# A nanobody against a Micromonospora redoxin

A leucine at the end of a helix, next to a pair of small alanines, marks this site on a redoxin domain-containing protein from Micromonospora. The binder is a 116-residue nanobody (VHH). Every structure and binding outcome described here comes from computer prediction, and none has been measured.

Target sequence: MSVISLFNLVLGMGIIRRLREHTEILAGSGSQEGLTQPGHRIDDVAVATLGGGTFARDSLAGPTLVAFFMPGCAGCKIALPEFIREVGQGRYAGHRVIGVVNGSGEEADALRDQLAALVDTVVPTATRDVIKAFDSSVYPAFYVIDETGTIRQSSTKLAEIDLPVPAVAGN

Starting nanobody: QLQLVESGGGLVQAGGSLRLSCTASGSTFAMGWFRQGPGKEREFVAYIIVSSGSTYYADSVKGRFTISRDNAKNTLYLQMNSLKSEDTAVYYCAARGPGDNNYAVWGKGTRVTVSS

Predicted complex (target, then binder):
């Protein structure tokens, strides 16, 4: 093995390691684009959910998780099974959970109905109003809003959402 | 509180059929089937909106499974035909009541084993 060949192997491995680091940084940075930051109060909104419920900023009783999905979204392919598992295990019990699906057509309807089997899900005709109220344009997106409609947490990764202990001793 | 009772699971050979049932103790807006195979995450199978009768299926079961509901008995059915080994799972009924439910209520599950 020549010295030149060994040098190229070492250089190649260094470049690969650097590319992995940049990919992780860009993925983290890119996952926050179009994600409304904590501290923002959502715009006024009052909409129907499937099954005869409502989601309204001014009628919130406590912390609410709002999950945004879009059909065909690569991040949603990973996040949706995780969301189904966490809901099915009762992880968010005691808190309101709202599903929102951006899109129209068969795939969006199927995703919306899948969510509606589990959680309150915004009706198709009102989805744009909710997206606008959050100013949310990344998918998936997960927001925790308080009873005033103020975003307290936001992430594109469900695992980063802090699962609050019920506020028995709280404020 | 809404309660769900599943039945109909069992052992079946590949290519065979089974019918699952789920009876709800109260009014429902939506009912569906989910499943969890060995070492896998729980996944969607089929769903029905009670008022419209609209049905939806996961791609993996389309054409083989049929969801239906008897409104008078408040009972959900899943007819599973042309079963494959990858259909082996615990099948869970899930339902939401109208108006005020935040979360689906889940049944205890019924096991389906498809042997080669």
């Amino acid at each position: 093995m020549s010295v030149i060949s060994l040098f190229n192997l070492v250089l190649g491995m260094g470049i690969i390691r650097r590319l992995r680091e940049h990919t992780e940084i860009l993925a983290g940075s890119g996952s926050q684009e179009g994600l409304t930051q904590p501290g923002h109060r959502i715009d006024d909104v009052a909409v129907a959910t499937l099954g005869g419920g409502t989601f309204a900023r001014d009628s919130l009783a406590g912390p609410t998780l709002v999950a945004f999905f879009m059909p065909g979204c690569a991040g949603c392919k990973i996040a949706l099974p995780e969301f189904i598992r966490e809901v099915g295990q009762g992880r968010y019990a005691g808190h309101r959970v709202i599903g929102v699906v951006n899109g129209s057509g068969e795939e969006a309807d199927a995703l919306r109905d899948q969510l509606a089997a589990l959680v309150d899900t915004v009706v198709p005709t009102a989805t744009r109003d909710v997206i606008k109220a959050f100013d949310s344009s990344v998918y998936p997106a997960f927001y925790v809003i308080d009873e005033t409609g103020t975003i307290r947490q936001s992430s594109t990764k469900l695992a980063e959402i802090d699962l609050p202990v019920p506020a028995v001793a709280g404020n | 509180q809404l309660q769900l009772v599943e039945s109909g699971g069992g052992l079946v050979q590949a290519g065979g059929s089974l019918r699952l049932s789920c009876t709800a103790s109260g009014s429902t807006f939506a009912m569906g089937w989910f499943r969890q195979g060995p070492g896998k995450e729980r996944e969607f199978v089929a769903y029905i909106i009670v008022s419209s009768g609209s049905t939806y299926y996961a791609d993996s079961v389309k054409g083989r499974f049929t969801i239906s509901r008897d409104n008078a008995k408040n009972t959900l059915y899943l007819q599973m035909n042309s079963l494959k080994s990858e259909d082996t799972a615990v099948y869970y009924c899930a339902a939401r009541g109208p108006g005020d439910n935040n979360y689906a209520v889940w049944g205890k599950g019924t096991r389906v084993t498809v042997s080669s």

Numbering runs sequentially along each chain, not by an antibody scheme. Target residues are always marked as such, and all others belong to the binder. Both chains have an R96.

The leucine is target L118, which initially meets binder F34 and R96. Binder R96 also hydrogen-bonds to the backbone of target A116 and forms a salt bridge with target D120. F29 rests on target L50, G51 and A116, while Y47 and I49 lie against target D113. Each step mutates the parent sequence, meaning the best design so far.

## CDR3 and the edge of CDR2

Is N102L/Y103L predicted to improve binding, or is it a liability?

It improves predicted binding, and both mutations enter the parent sequence. In the third binding loop, CDR3, N102 lies against target R96, whereas L102 reaches target Y92, V97 and V119. Position 103 leaves target V87, Y92 and V97 for target L118, adding a hydrogen bond between their backbones. The nanobody shifts: R42 and N101 bond to the backbone of target G88 and H95, respectively, and G99 loses its bond to target G51. Burying the leucines against nonpolar side chains plausibly helps.

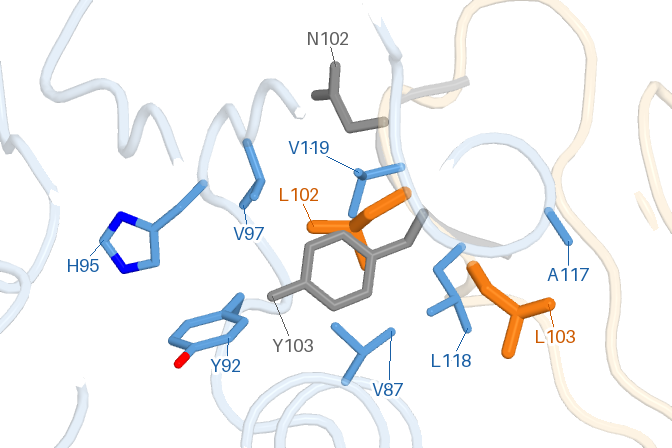
N102L/Y103L, with old side chains in gray, new ones in orange, and target residues including Y92, V97, L118 and V119 in blue. Each close-up shows one of several predicted models, with close polar atoms joined by dashes; the text goes by what most predictions agree on, which may be fewer bonds.

Does L103Y leave modelled binding better or worse than in the parent sequence?

Far worse. L103 has side-chain and backbone contacts with target L118, but with tyrosine restored the model cannot place the nanobody reliably. The starting design accommodates Y103, so the trouble probably depends on context, such as having L102 next door.

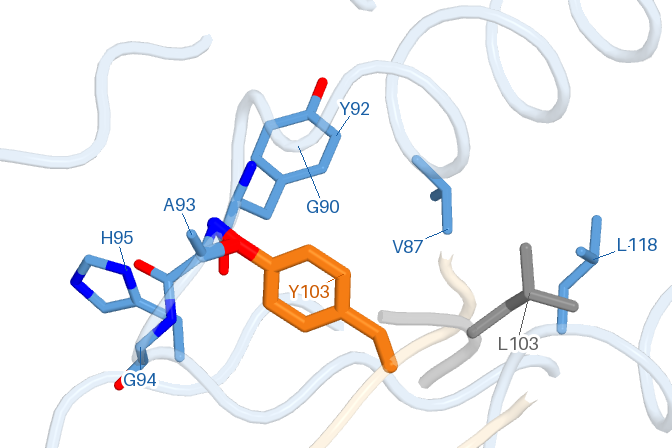
L103Y with target V87, Y92, H95 and L118.

Suppose someone swaps in S54T. Would that be an upgrade for predicted binding?

No, more of a wash, and the parent sequence stays. S54, in CDR2, only grazes target D113, and threonine finds no consistent partner. Its extra methyl group seems to have nothing to cover. New contacts from E41 to target Q89 and from Y47 to target Q114 bring no net benefit.

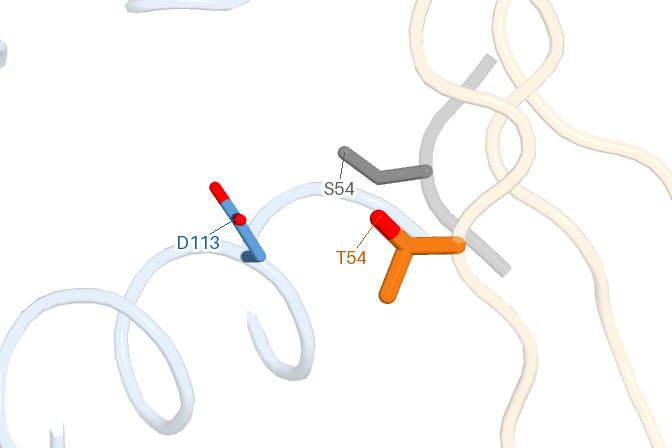
S54T beside target D113.

How would you classify the effect of L102N/L103D on computed affinity: enhancing, neutral or detrimental?

Detrimental. Position 102 withdraws from target Y92, V97 and V119 to target R96, while position 103 gives up target L118 and merely brushes target A93 and G94. The binder shifts, regaining the bond from G99 to target G51 but losing those from N101 to the target backbone. These small polar side chains are probably poor substitutes on the nonpolar surface the leucines cover.

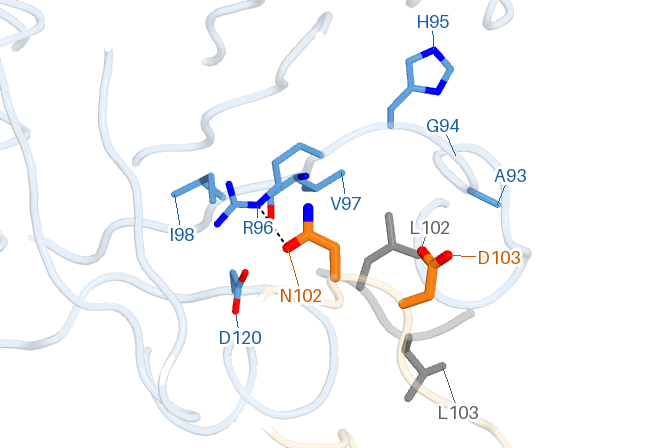
L102N/L103D with the target stretch from A93 to I98 and target D120.

Is predicted binding diminished in the L102W/L103R variant?

Yes, diminished. W102 lies against target H95 and R96, and R103 hydrogen-bonds to the backbone of target A93. Again the pose moves, and the leucines' contacts with target Y92, V97, L118 and V119 disappear. Larger side chains resting on the neighboring loop apparently do not make up for that loss.

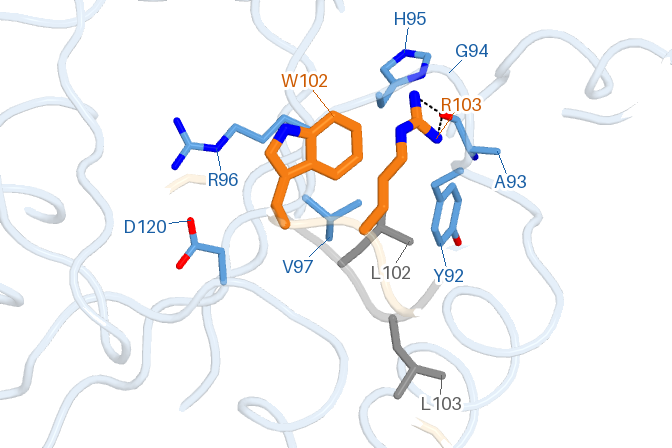
L102W/L103R near target A93, H95 and R96.

Is modelled binding preserved in the P98Q variant?

Preserved and improved, so Q98 is carried forward. P98 has no lasting contact with the target, and glutamine only skims target G51. Elsewhere, Y47 gains packing and a hydrogen bond to the backbone at target Q114. The local contact explains little, although removing proline's rigid ring may let CDR3 settle more comfortably.

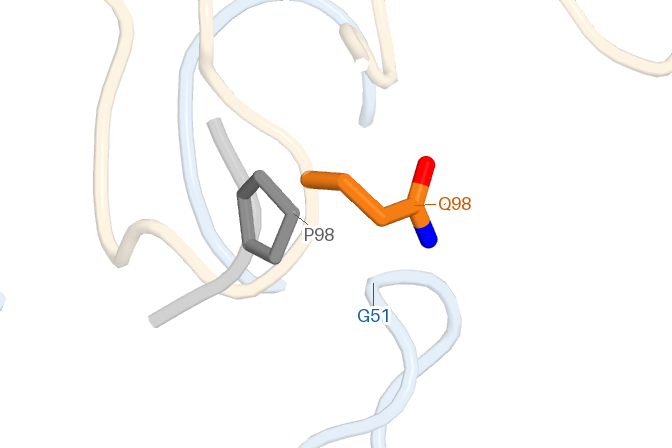
P98Q beside target G51.

Is L102Y/L103Y/A104L expected to improve binding, or is it a liability?

It improves predicted binding and becomes the parent sequence. Y102 leaves the nonpolar patch to lie against target R96 and D120, hydrogen-bonding to the arginine. Y103 moves to target H95, and L104 takes over contact with target L118, whereas A104 has no steady partner.

In the shifted pose, F34 also meets target L118 and E41 forms a salt bridge with target R85, while N101 loses target H95 and R96. Having a leucine at 104 may explain why Y103 is now tolerated, but no single mutation can be given the credit.

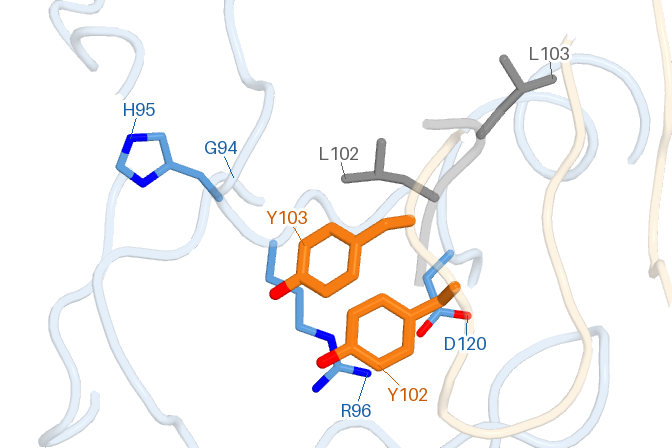
L102Y/L103Y with target G94, H95, R96 and D120, the old binder superimposed on the new pose.

## CDR1 and CDR2 along the target helix

Does A30S leave computed binding better or worse than in the parent sequence?

Neither; it looks about equal, and the mutation is not kept at this step. A30, in CDR1, sits against target A117. Serine keeps that contact and adds a hydrogen bond to the same residue's backbone. Meanwhile, R42 loses its bond to target G88 and Y103 leaves target H95, which may offset the gain.

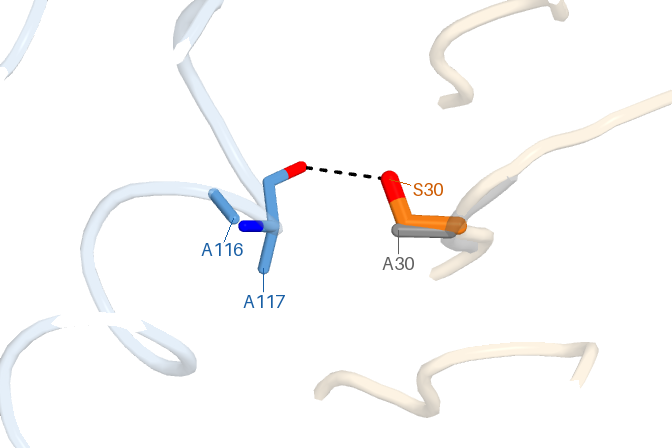
A30S beside target A116 and A117.

Suppose someone swaps in A30Y/I49W. Would that be an upgrade for predicted binding?

No, a severe downgrade. A30 and I49 both touch target A117, and with aromatic replacements no dependable binding arrangement emerges. An alanine lets its partners come close to the helix backbone, so large rings probably lack room. Either mutation, or both, could be responsible.

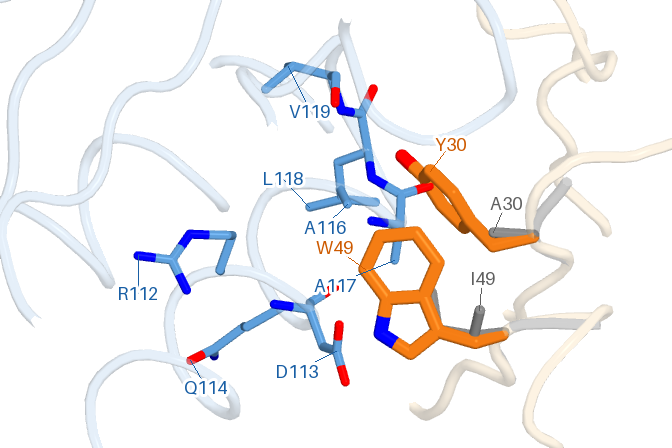
A30Y/I49W superimposed on the earlier design's pose, with target residues including D113, A116 and A117.

How would you classify the effect of S54D on modelled affinity: enhancing, neutral or detrimental?

Strongly detrimental. S54 makes only glancing contact with target D113, but aspartate puts a negative charge next to that acidic side chain. Since uncharged threonine is tolerated in an earlier parent sequence, repulsion is the likely cause. Even a peripheral position can be sensitive to charge.

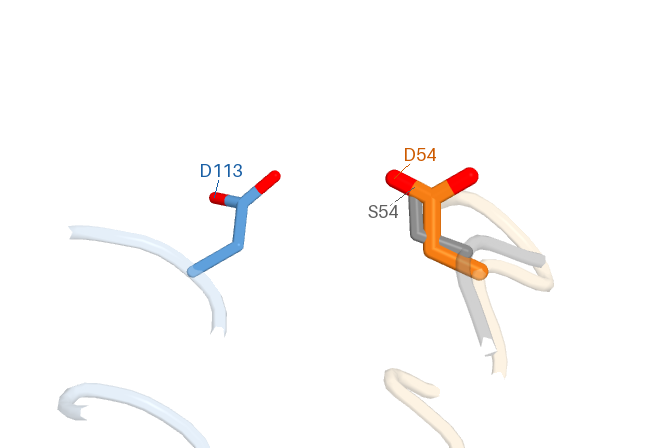
S54D beside target D113.

Is predicted binding diminished in the Y47M/G99N variant?

No, it is undiminished, though no better, and the parent sequence stays. M47 retains tyrosine's packing against target Q114 and A117, but loses its contact with target D113 and its bond to the backbone of target Q114. N99 keeps glycine's backbone bond to target G51, an interaction that needs no particular side chain. Methionine's flexible, nonpolar chain seems to cover enough of the helix.

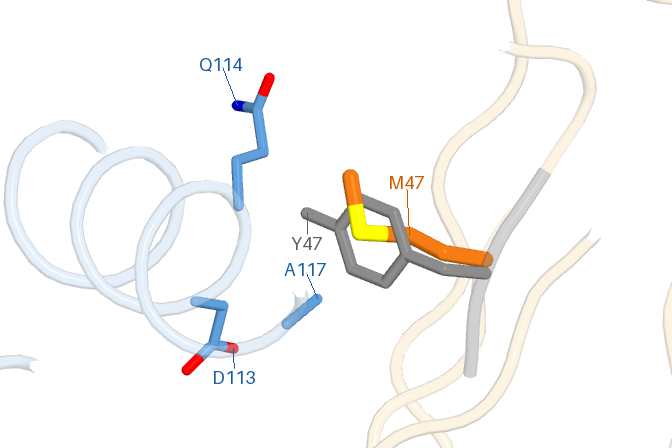
Y47M with target D113, Q114 and A117.

## Around the helix end and its neighboring loops

Is computed binding preserved in the D100S/Y103R variant?

No, it is greatly reduced. D100 has no regular partner, and serine only brushes target G52, G53 and T54. R103 trades tyrosine's packing against target H95 for faint contact with target G94 and H95. Farther away, the salt bridge from E41 to target R85 and the bond from R42 to target G88 vanish. A more positive CDR3 may sit poorly near target R96, though the two mutations are not separated.

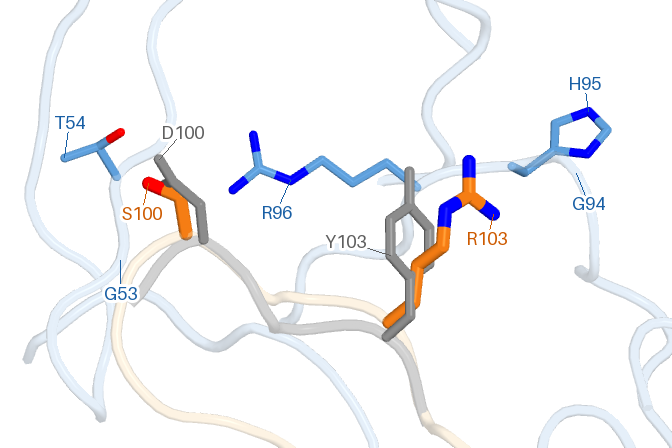
D100S/Y103R with target G53, T54, G94, H95 and R96.

Is I49K/L104Y predicted to improve binding, or is it a liability?

It is a serious liability, leaving the model unsure where the nanobody sits. In the parent sequence, I49 covers target A117 and L104 covers target L118. Lysine would bring a charge to one nonpolar contact, and tyrosine a larger ring to the other. Either could plausibly disrupt the fit.

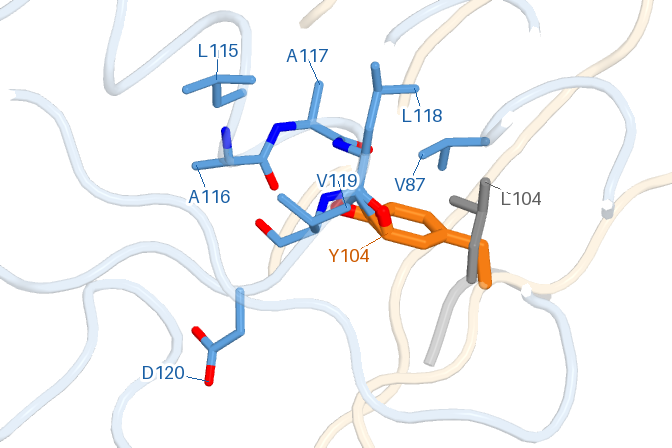
L104Y with target V87 and the target stretch from L115 to D120.

Does Q98P/Y102N/Y103D leave modelled binding better or worse than in the parent sequence?

Worse. P98 skims target G51 much as glutamine does. N102 still touches target R96, but exchanges the hydrogen bond to it for bonds to the backbone of target V97 and D120. D103 leaves target H95 and bonds to the backbone of target G94. Despite these bonds, the lost aromatic surface, the restored proline and the approach of D100 to the like-charged target D120 may each carry a cost.

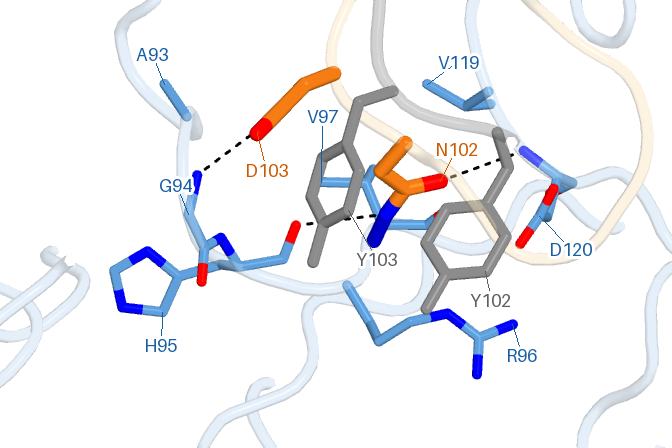
Y102N/Y103D with target G94, R96, V97 and D120, the old binder superimposed on the new pose.

Suppose someone swaps in A30L/Y47L. Would that be an upgrade for predicted binding?

No, a steep downgrade, with no trustworthy pose to inspect. A30 normally meets target A117, while Y47 spans target D113, Q114 and A117. Methionine's tolerance at 47 suggests that a ring is not essential there, so crowding at 30 is a reasonable suspect. Branched leucine could also fit poorly at 47.

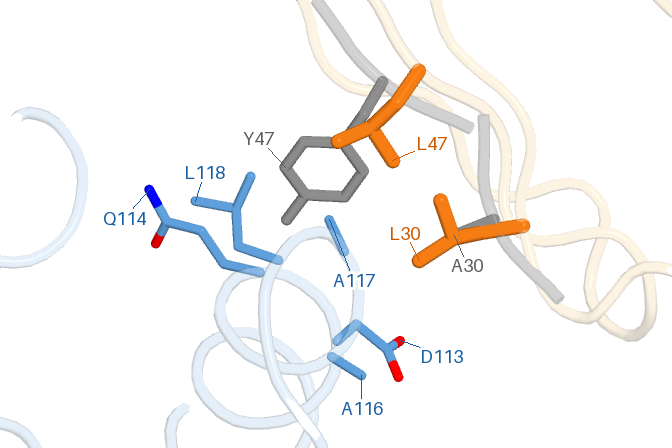
A30L/Y47L with target D113, Q114, A116, A117 and L118.

How would you classify the effect of A30S/Y56N on computed affinity: enhancing, neutral or detrimental?

Enhancing, and both mutations join the parent sequence. S30 again adds a hydrogen bond to the backbone of target A117 while keeping alanine's packing. Y56 lies against target D113 and bonds to it, whereas N56 only grazes target Q114, and S54 now bonds to target D113 instead. R42 loses its bond to target G88, and binder R96 its contact with target A117.

Because A30S alone is neutral, the gain appears to need Y56N, perhaps by opening room for S54. Whether it also needs S30 is untested.

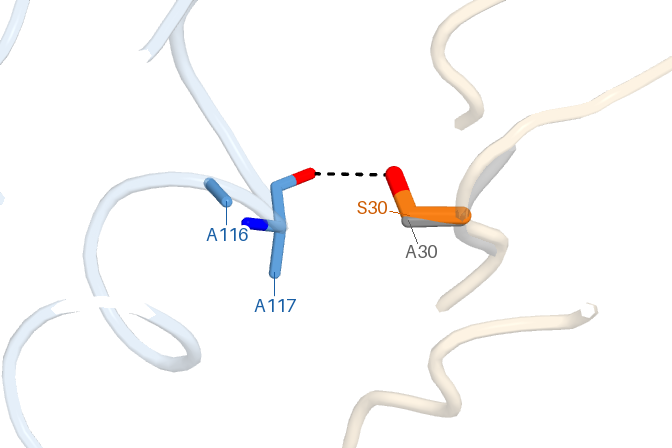
A30S with target A116 and A117.

Is predicted binding diminished in the G99H/Y102D variant?

Yes, sharply. H99 loses glycine's backbone bond to target G51 and finds no stable replacement. D102 forms a salt bridge with target R96, but gives up tyrosine's packing against target R96 and D120. The charge pair, even with a new bond from Y47 to the backbone of target D113, apparently cannot cover the combined losses.

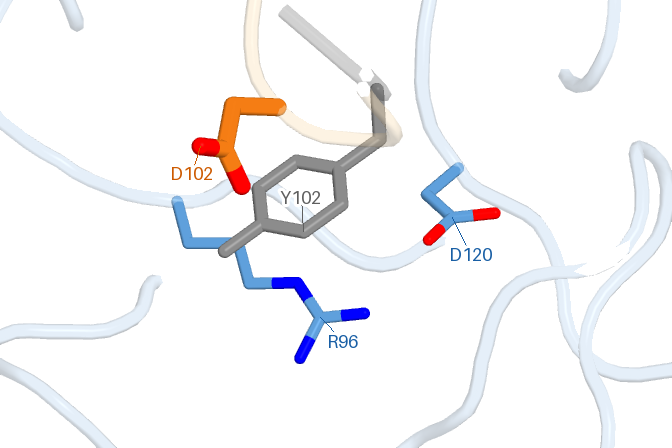
Y102D with target R96 and D120.

## The whole interface

The best design is the one produced by the A30S/Y56N step. It carries A30S/Y56N/P98Q/N102Y/A104L relative to the start, with position 103 back at tyrosine. Its predicted binding is far better than that of the starting nanobody, and its interface is modelled with confidence.

Final sequence: QLQLVESGGGLVQAGGSLRLSCTASGSTFSMGWFRQGPGKEREFVAYIIVSSGSTNYADSVKGRFTISRDNAKNTLYLQMNSLKSEDTAVYYCAARGQGDNYYLVWGKGTRVTVSS

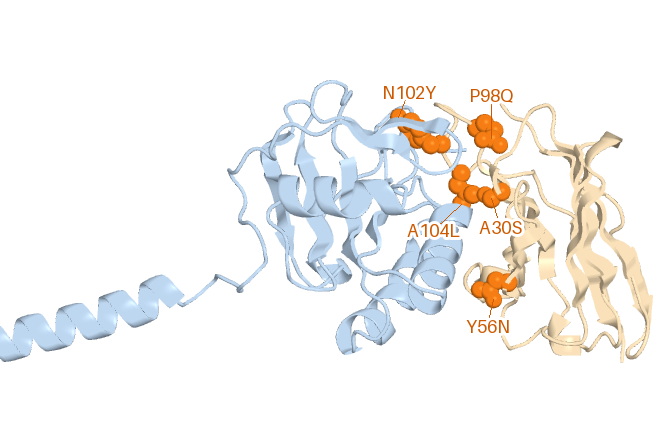
The final complex, with the target in pale blue, the binder in pale orange and side chains that differ from the start as orange spheres.

## What this target wants from a binder

The predictions favor nonpolar cover for target L118, supplied by F34, L104 and the long side chain of binder R96. That arginine also bonds to the backbone of target A116 and pairs with target D120. On one flank, F29 and the backbone of G99 meet target G51. On the other, E41 pairs with target R85, while R42 and W106 meet target Q89 and G88, respectively. Of these positions, only 99 and 104 are varied, so the others' roles rest on modelled contacts alone.

Along the helix, the predictions favor small alanine or serine at 30, isoleucine at 49, and tyrosine or methionine at 47. Near target D113, they favor an uncharged hydroxyl side chain at 54, with asparagine at 56 alongside S30. In CDR3, they prefer glutamine to proline at 98, and tyrosines at 102 and 103 when leucine occupies 104.

The clearest thing to avoid is a negative charge at 54. Combined mutations also argue against bulky residues facing target A117, lysine at 49 with tyrosine at 104, charged residues at 103, and histidine at 99 with aspartate at 102. In these models, variants that trade CDR3 packing for new polar contacts repeatedly fare worse.